Q: The target is a bacterial OB-fold domain-containing protein from Cupriavidus, possibly just one domain of it: MQRILTTTALAAALGLSAAGASAQYTGPSTVPVMTVKALQADGKDDQQAVLRGKIVSSVGDERYLFSDGTGQIKVKIKARTWPAQKPVDAQTTVELVGEYDKELIGESHFDVKEIRLP

The starting binder is an antibody Fv, numbered sequentially along each chain: VH: QVQLPESGPRLVKPSETLSLTCSVSGESISNRKYAWTWIRQHPGKGLEWIGNILSSGSTNYSPSLKTRLTISIDTSKNQFYLRLNSATAADTAVYYCARGNYDPDLPYPLLMGIAVWGQGTTVTVSS VL: DIVMTQSPLSLPVTPGEPASISCRSSQSLDDSDGGTQVDWYLQKPGQSPQLLIYLISVRASGVPDRFSGSGSGTYFTLKISRVEAEDVGVYYCMQVDPTTGTFGQGTKVEIK

In silico complex, binder last:
């Protein structure tokens, strides 16, 4: 039995598809793709990241629980950020573009700026 | 709609092979997003996870059983199988096949519960 | 190998009152490669098990909101805010990852 996940602190130009539901720049990006585990272990306040996983439940007040298999993190998603006319549920794989809000007191979370459907 | 009936001999003699079939209906067993699972429950005891198989044929086995255990899949028949060699009375149990939700395409594979279960079949191992 | 230990093993309840079941892992699940993954199952009398909660706190489809799950590290809890007669049966926690699974020994919930 072997679980091997490498934590990547910075993964510039990973070749991720940046294509989403809206017209956007689709070329390379310096915003790192990170795992939830890596972000929680090494992430700095206001650090930008791309997370790929599932929004697994609503916890109220525009907050949700997100998992990518390496861990779980609370995400804040304002109503206008959701894709128009495409439902997203707990089984939908998404890419969340946003920034880490690291709290010394209280719970840290990820502020979502964009939801991409890969 | 999805059903997972278990079938096979209900009486197995000691030292023989316990063999069960799970016949999947209502969906394709080839879906990469599922883990096809065997679980058993001994009389008066709780649940014991046996192992699973993915549509690729990749298997994972309980350490306590793995030296005797083979799980296999036949996508053309939409079935997966349990074989447990050298049966003893300790293998007497109700056997369930089940479907676990599984996403292999995330940074780490994610299991999202074993949501569909067969009705179970009792296998007795007696001399 | 991870051992999951449930408490209590028997839980008589009165309808309308809350109930709580705990599950303790022999190792912290926070440090695993796949993060913490714990499921809860209910086996009603004469039935196959059914999924209640996965990923520690996510209710499965069709599960009433009186069921909630929580926990981290080595300690996980299933709560029923108001027990109903249909909630009787044996509850199992399960530590799960892609390569293995381990059930707790079960908690029998019954109306007293």
């Amino acid at each position: 039995m072997q679980r091997i996940l490498t934590t990547t602190a910075l993964a510039a130009a990973l070749g991720l598809s940046a294509a989403g539901a809206s017209a956007q720049y689709t070329g390379p990006s310096t915003v790192p793709v990170m795992t939830v585990k890596a972000l929680q272990a090494d992430g700095k306040d206001d650090q930008q990241a791309v997370l790929r996983g599932k929004i697994v439940s609503s916890v109220g007040d525009e907050r949700y629980l997100f998992s990518d298999g390496t861990g779980q993190i609370k995400v804040k998603i304002k109503a206008r950020t959701w894709p128009a006319q495409k439902p997203v549920d707990a089984q939908t794989t998404v890419e969340l573009v946003g920034e880490y809000d690291k709290e010394l007191i209280g719970e840290s979370h990820f502020d979502v700026k964009e939801i991409r459907l890969p | 709609q999805v059903q997972l009936p278990e079938s096979g001999p209900r009486l197995v003699k000691p030292s023989e092979t316990l063999s069960l079939t799970c016949s999947v209906s209502g969906e394709s067993i080839s879906n990469r997003k599922y883990a096809w699972t065997w679980i058993r429950q001994h009389p008066g005891k709780g649940l014991e996870w046996i192992g699973n198989i993915l549509s690729s044929g990749s298997t994972n086995y309980s350490p306590s059983l793995k030296t005797r255990l083979t799980i296999s899949i036949d996508t053309s028949k939409n079935q997966f199988y349990l074989r447990l060699n050298s049966a003893t009375a300790a293998d007497t149990a109700v056997y369930y096949c089940a479907r676990g939700n599984y996403d292999p395409d995330l940074p780490y594979p994610l299991l999202m519960g074993i949501a569909v279960w067969g009705q179970g079949t009792t296998v007795t191992v007696s001399s | 190998d991870i051992v999951m230990t449930q408490s209590p093993l028997s839980l008589p309840v009165t309808p309308g009152e809350p109930a709580s079941i705990s599950c303790r892992s022999s190792q912290s699940l926070d440090d695993s490669d796949g993060g913490t993954q714990v499921d809860w199952y209910l086996q009603k009398p004469g039935q196959s098990p059914q999924l209640l909660i996965y990923l520690i706190s996510v209710r499965a489809s069709g599960v009433p909101d009186r069921f909630s799950g929580s926990g981290s590290g080595t300690y996980f809890t299933l709560k029923i805010s108001r027990v109903e007669a249909e909630d009787v049966g044996v509850y199992y926690c399960m530590q799960v990852d892609p390569t293995t699974g381990t059930f707790g020994q079960g908690t029998k919930v019954e109306i007293k």

Where do they meet?

A: On target strands bearing Arg52, Lys54, Val56 and Gln72, the loop from Asp68 to Gly71, and nearby Thr35, Lys37 and Thr93. The binder uses heavy CDR-H3 and light CDR-L1 and CDR-L2. All structures and outcomes here come from computation rather than experiment.

Q: Take heavy P104G, L106I and A115D together, all in CDR-H3. Leu106 rests against target Gly53, Lys54 and Asp68, while Pro104 and Ala115 have no consistent contact. Would this variant be a stronger or weaker candidate?

A: Weaker, the prediction suggests, so the start remains the reference. Ile106 keeps Gly53 and Asp68 but loses Lys54. Heavy Pro107 gains target Arg52, and light Gly35 gains a backbone hydrogen bond with target Gly69. Isoleucine's branching may fit poorly, but this variant alone cannot separate the three substitutions.

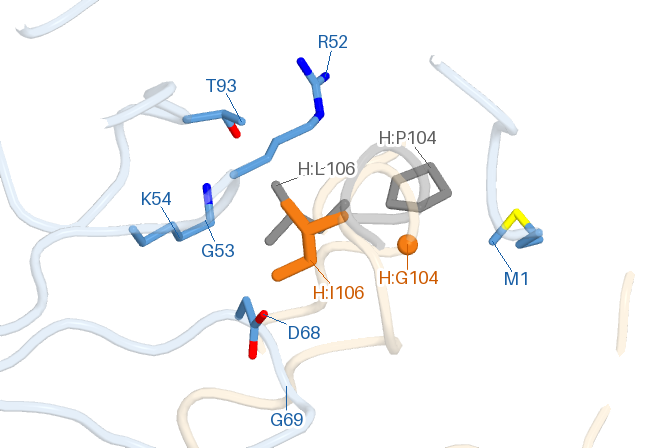
Heavy L106I and P104G near target Arg52, Gly53, Lys54 and Asp68, with old side chains gray, new ones orange and target residues blue. These views use one predicted model apiece and draw its polar contacts as dashes; the description keeps to bonds found in a majority of the models.

Q: Heavy Asp105, in CDR-H3, makes a backbone hydrogen bond to target Arg52. Any binding penalty from D105Y?

A: Yes, a large predicted penalty, and the binder can no longer be placed reliably. A bulky ring may crowd the loop, and losing a negative charge near arginine may also hurt.

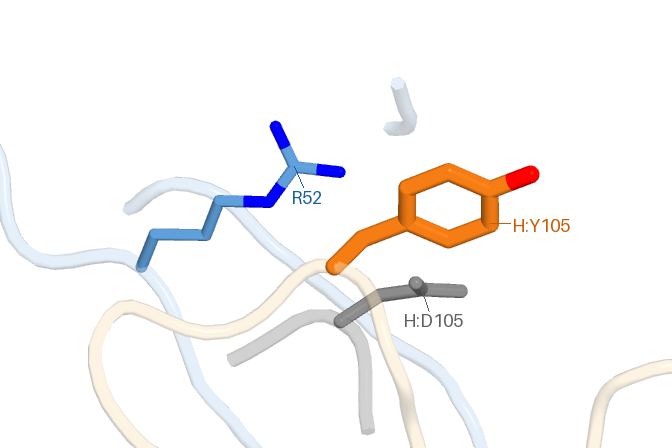
Heavy D105Y beside target Arg52.

Q: Light Leu55, in CDR-L2, lies against target Val56 and makes a backbone hydrogen bond to Gln72. Does L55D make this a weaker binder?

A: Yes, much weaker in the prediction, with no dependable bound structure. Aspartate is probably a poor partner for the nonpolar valine.

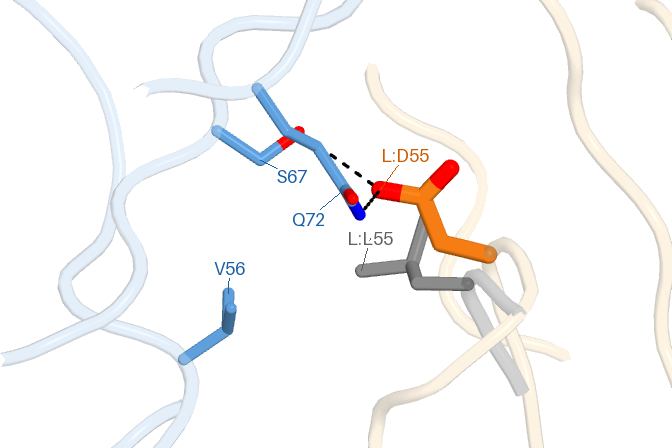
Light L55D with target Val56, Ser67 and Gln72.

Q: Heavy Met112, in CDR-H3, leans on target Lys54. Would M112N be a stronger or weaker candidate?

A: Far weaker, by prediction, and its placement is uncertain. Methionine can lie along the hydrocarbon part of a lysine, which the shorter, polar asparagine probably cannot match.

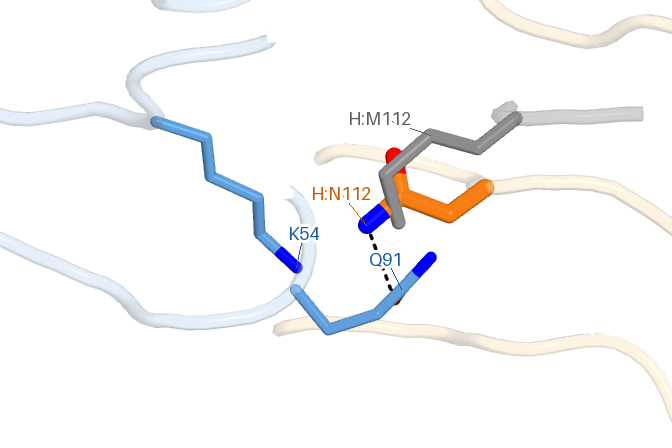
Heavy M112N with target Lys54 and Gln91.

Q: Back at light Leu55, which touches target Val56 and Gln72, is there any binding penalty from L55N?

A: Yes, a large one is predicted, again without a trustworthy complex. Since neutral asparagine fares poorly too, charge alone does not explain the aspartate result. The likelier loss is hydrophobic contact with Val56.

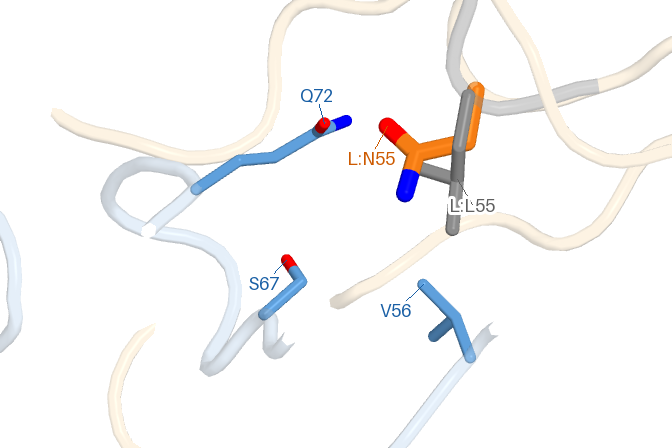
Light L55N, overlaid on the reference pose, with target Val56, Ser67 and Gln72.

Q: Heavy Ala115 sits at the base of CDR-H3, without lasting target contact. Does A115D alone make this a weaker binder?

A: No, a stronger one is predicted, and it becomes the reference. Asp115 also stays clear of the target, but heavy Leu110 now meets target Lys54, and light Gly35 forms backbone-to-backbone hydrogen bonds with target Gly69 and Thr70. The effect seems indirect, perhaps through how the loops settle.

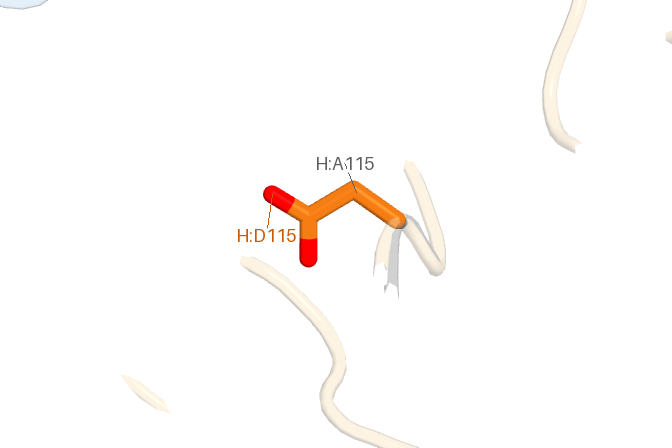
Heavy A115D, with no target residue near enough to draw.

Q: Light Gly34, in CDR-L1, grazes target Lys37, Gly69 and Thr70. Would G34S be a stronger or weaker candidate?

A: Weaker, as modelled. Ser34 brushes only Gly69 and Thr70. Heavy Leu110 gains target Ser67, but heavy Asp105 loses its bond to Arg52. This loop may need glycine's backbone freedom.

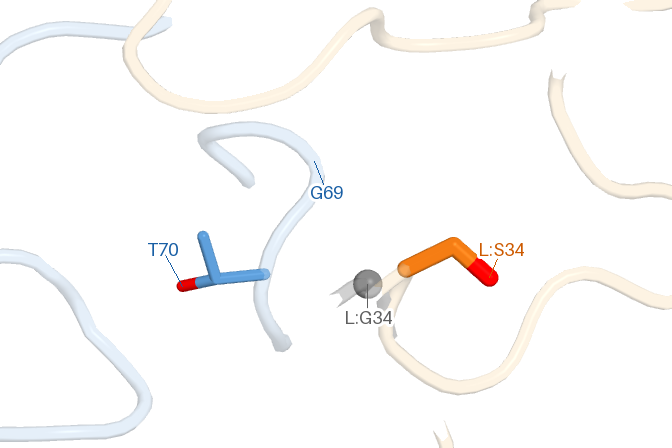
Light G34S near target Gly69 and Thr70.

Q: Consider heavy D105Y and L106I with light Y54K. Asp105 bonds to target Arg52, Leu106 contacts Arg52, Gly53, Lys54 and Asp68, and light framework Tyr54 skims target Ala90 and Gln91. Any binding penalty?

A: Yes, a large computed penalty, with no reliable binding arrangement. D105Y did much the same alone and could account for it, so little is learned about Y54K.

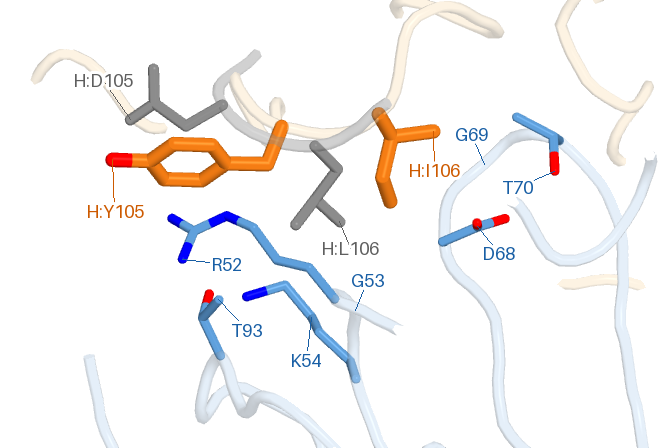
Heavy L106I and D105Y, overlaid on the reference pose, near target Arg52, Gly53, Lys54 and Asp68.

Q: Heavy Tyr108, in CDR-H3, pairs backbone to backbone with target Asp68 and covers Gly69 and Thr70. Does Y108H make this a weaker binder?

A: Yes, it is predicted to be weaker. His108 keeps those contacts, but light Gly35 loses its bond with target Thr70, and light Val58 loses contact with target Ser57. The larger tyrosine ring may steady the target loop in a way that helps the light chain.

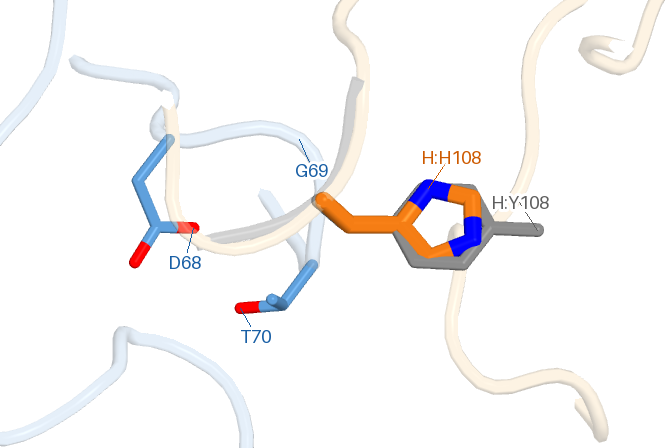
Heavy Y108H against target Asp68, Gly69 and Thr70.

Q: Heavy Pro104, in CDR-H3, has no persistent target contact. Would P104G alone be a stronger or weaker candidate?

A: Stronger, the prediction indicates, making it the new reference. Gly104 stays off the target too, while light Gly34 gains a backbone hydrogen bond to target Lys37. Extra flexibility may let the binder seat better. This reference differs from the weaker first variant only at heavy 106, which points to L106I as that variant's liability.

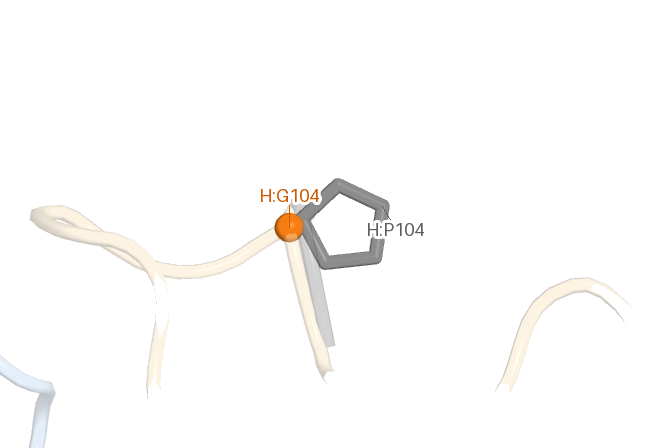
Heavy P104G, with no target residue within drawing range.

Q: Now heavy N101P in CDR-H3, with light D31T and D33K in CDR-L1. Asn101 has no regular contact, Asp31 makes a backbone hydrogen bond to target Lys37, and Asp33 brushes Lys37 and Thr70. Any binding penalty?

A: None; a bonus is predicted, and this variant becomes the reference. Pro101 rests on target Gln91, Thr31 keeps the backbone bond, and Lys33 remains marginal. Light Asp30 gains a salt bridge with Lys37, while light Gly34 loses its bond there and heavy Leu106 loses Arg52. The proline contact or the salt bridge could explain the gain, but no single substitution can be credited.

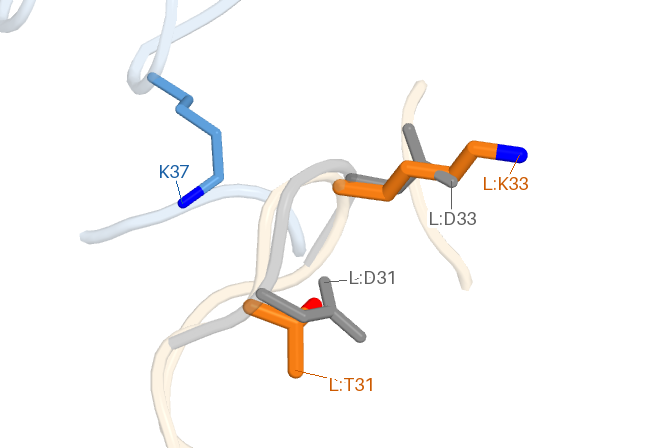
Light D31T and D33K near target Lys37.

Q: Light Ser32, in CDR-L1, now only skims target Lys37. Does S32D make this a weaker binder?

A: No, predicted binding is about unchanged, and the reference stays. Asp32 is just as peripheral. A nearby negative charge seems to add little unless it actually pairs with the lysine.

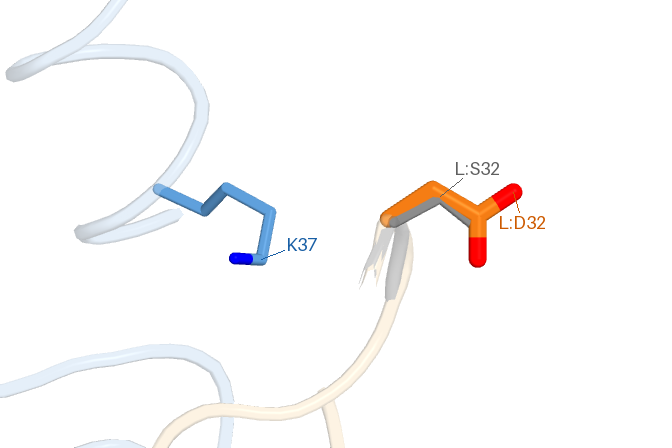
Light S32D near target Lys37.

Q: Light Thr36, in CDR-L1, makes glancing contact with target Gln72. Would T36E be a stronger or weaker candidate?

A: Neither; it seems equivalent in the prediction and is not kept. Glu36 likewise only grazes Gln72, so this side chain probably contributes little.

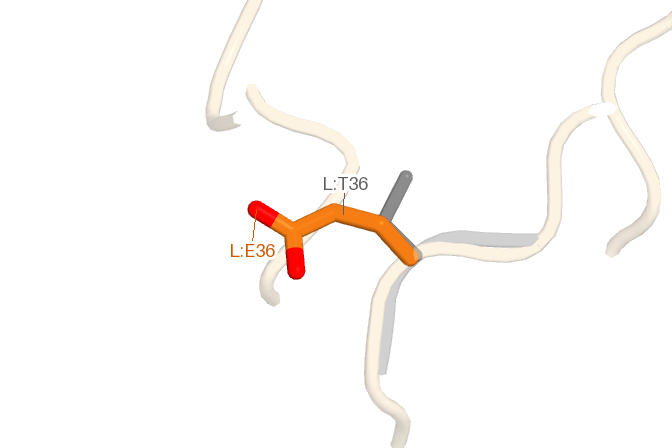
Light T36E, with no target residue close enough to show.

Q: Light Gly35, in CDR-L1, forms backbone-to-backbone hydrogen bonds with target Gly69 and Thr70. Any binding penalty from G35Q?

A: Yes, a penalty is predicted. Gln35 keeps the Gly69 bond, adds one to Ser67 and lies against Gly69, Thr70, Gly71 and Gln72. However, the Thr70 backbone bond disappears, as does the salt bridge between light Asp30 and target Lys37. The side chain probably displaces the loop, costing more than its new contacts repay.

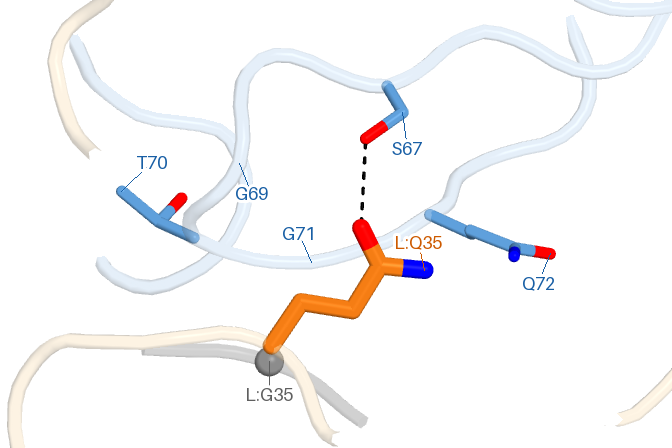
Light G35Q with target Ser67, Gly69, Thr70, Gly71 and Gln72.

Q: Which design is best overall?

A: The one carrying heavy N101P, P104G and A115D with light D31T and D33K. It is predicted to bind far better than the start, with a confidently modelled interface: VH: QVQLPESGPRLVKPSETLSLTCSVSGESISNRKYAWTWIRQHPGKGLEWIGNILSSGSTNYSPSLKTRLTISIDTSKNQFYLRLNSATAADTAVYYCARGPYDGDLPYPLLMGIDVWGQGTTVTVSS VL: DIVMTQSPLSLPVTPGEPASISCRSSQSLDTSKGGTQVDWYLQKPGQSPQLLIYLISVRASGVPDRFSGSGSGTYFTLKISRVEAEDVGVYYCMQVDPTTGTFGQGTKVEIK

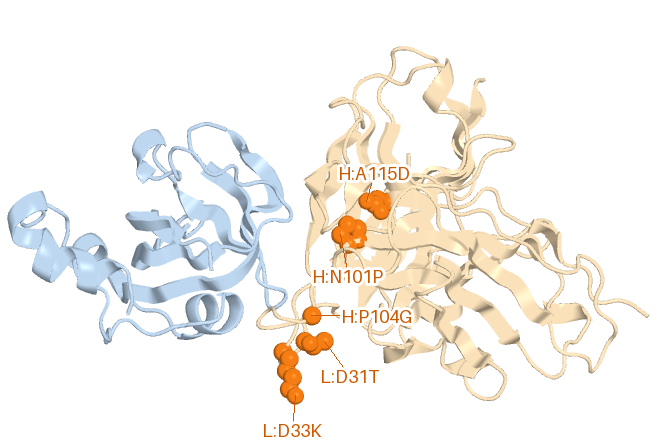
The final complex, with the target pale blue, the binder pale orange and side chains that differ from the start as orange spheres.

Q: What does this target want from a binder?

A: The predictions favor nonpolar side chains on its strands: leucine at light 55 against target Val56, and heavy Leu106 and Met112 against target Lys54. Acidic residues appear useful where they pair directly, as heavy Asp103 does with Lys54 and light Asp30 with Lys37, though neither was varied. Aspartate is also preferred to tyrosine at heavy 105, beside target Arg52.

The target loop from Asp68 to Thr70 is held through backbone hydrogen bonds, with tyrosine favored at heavy 108, glycine at light 35 and another glycine next door at light 34. Away from direct contact, heavy Gly104 and Asp115 each help, while heavy Pro101 and light Thr31 and Lys33 are supported only as a set.

The predictions argue against small polar residues at light 55 or heavy 112, a bulky ring at heavy 105, isoleucine at heavy 106, histidine at heavy 108, and side chains on those two CDR-L1 glycines. Extra negative charge at light 32 or 36 brings no expected benefit.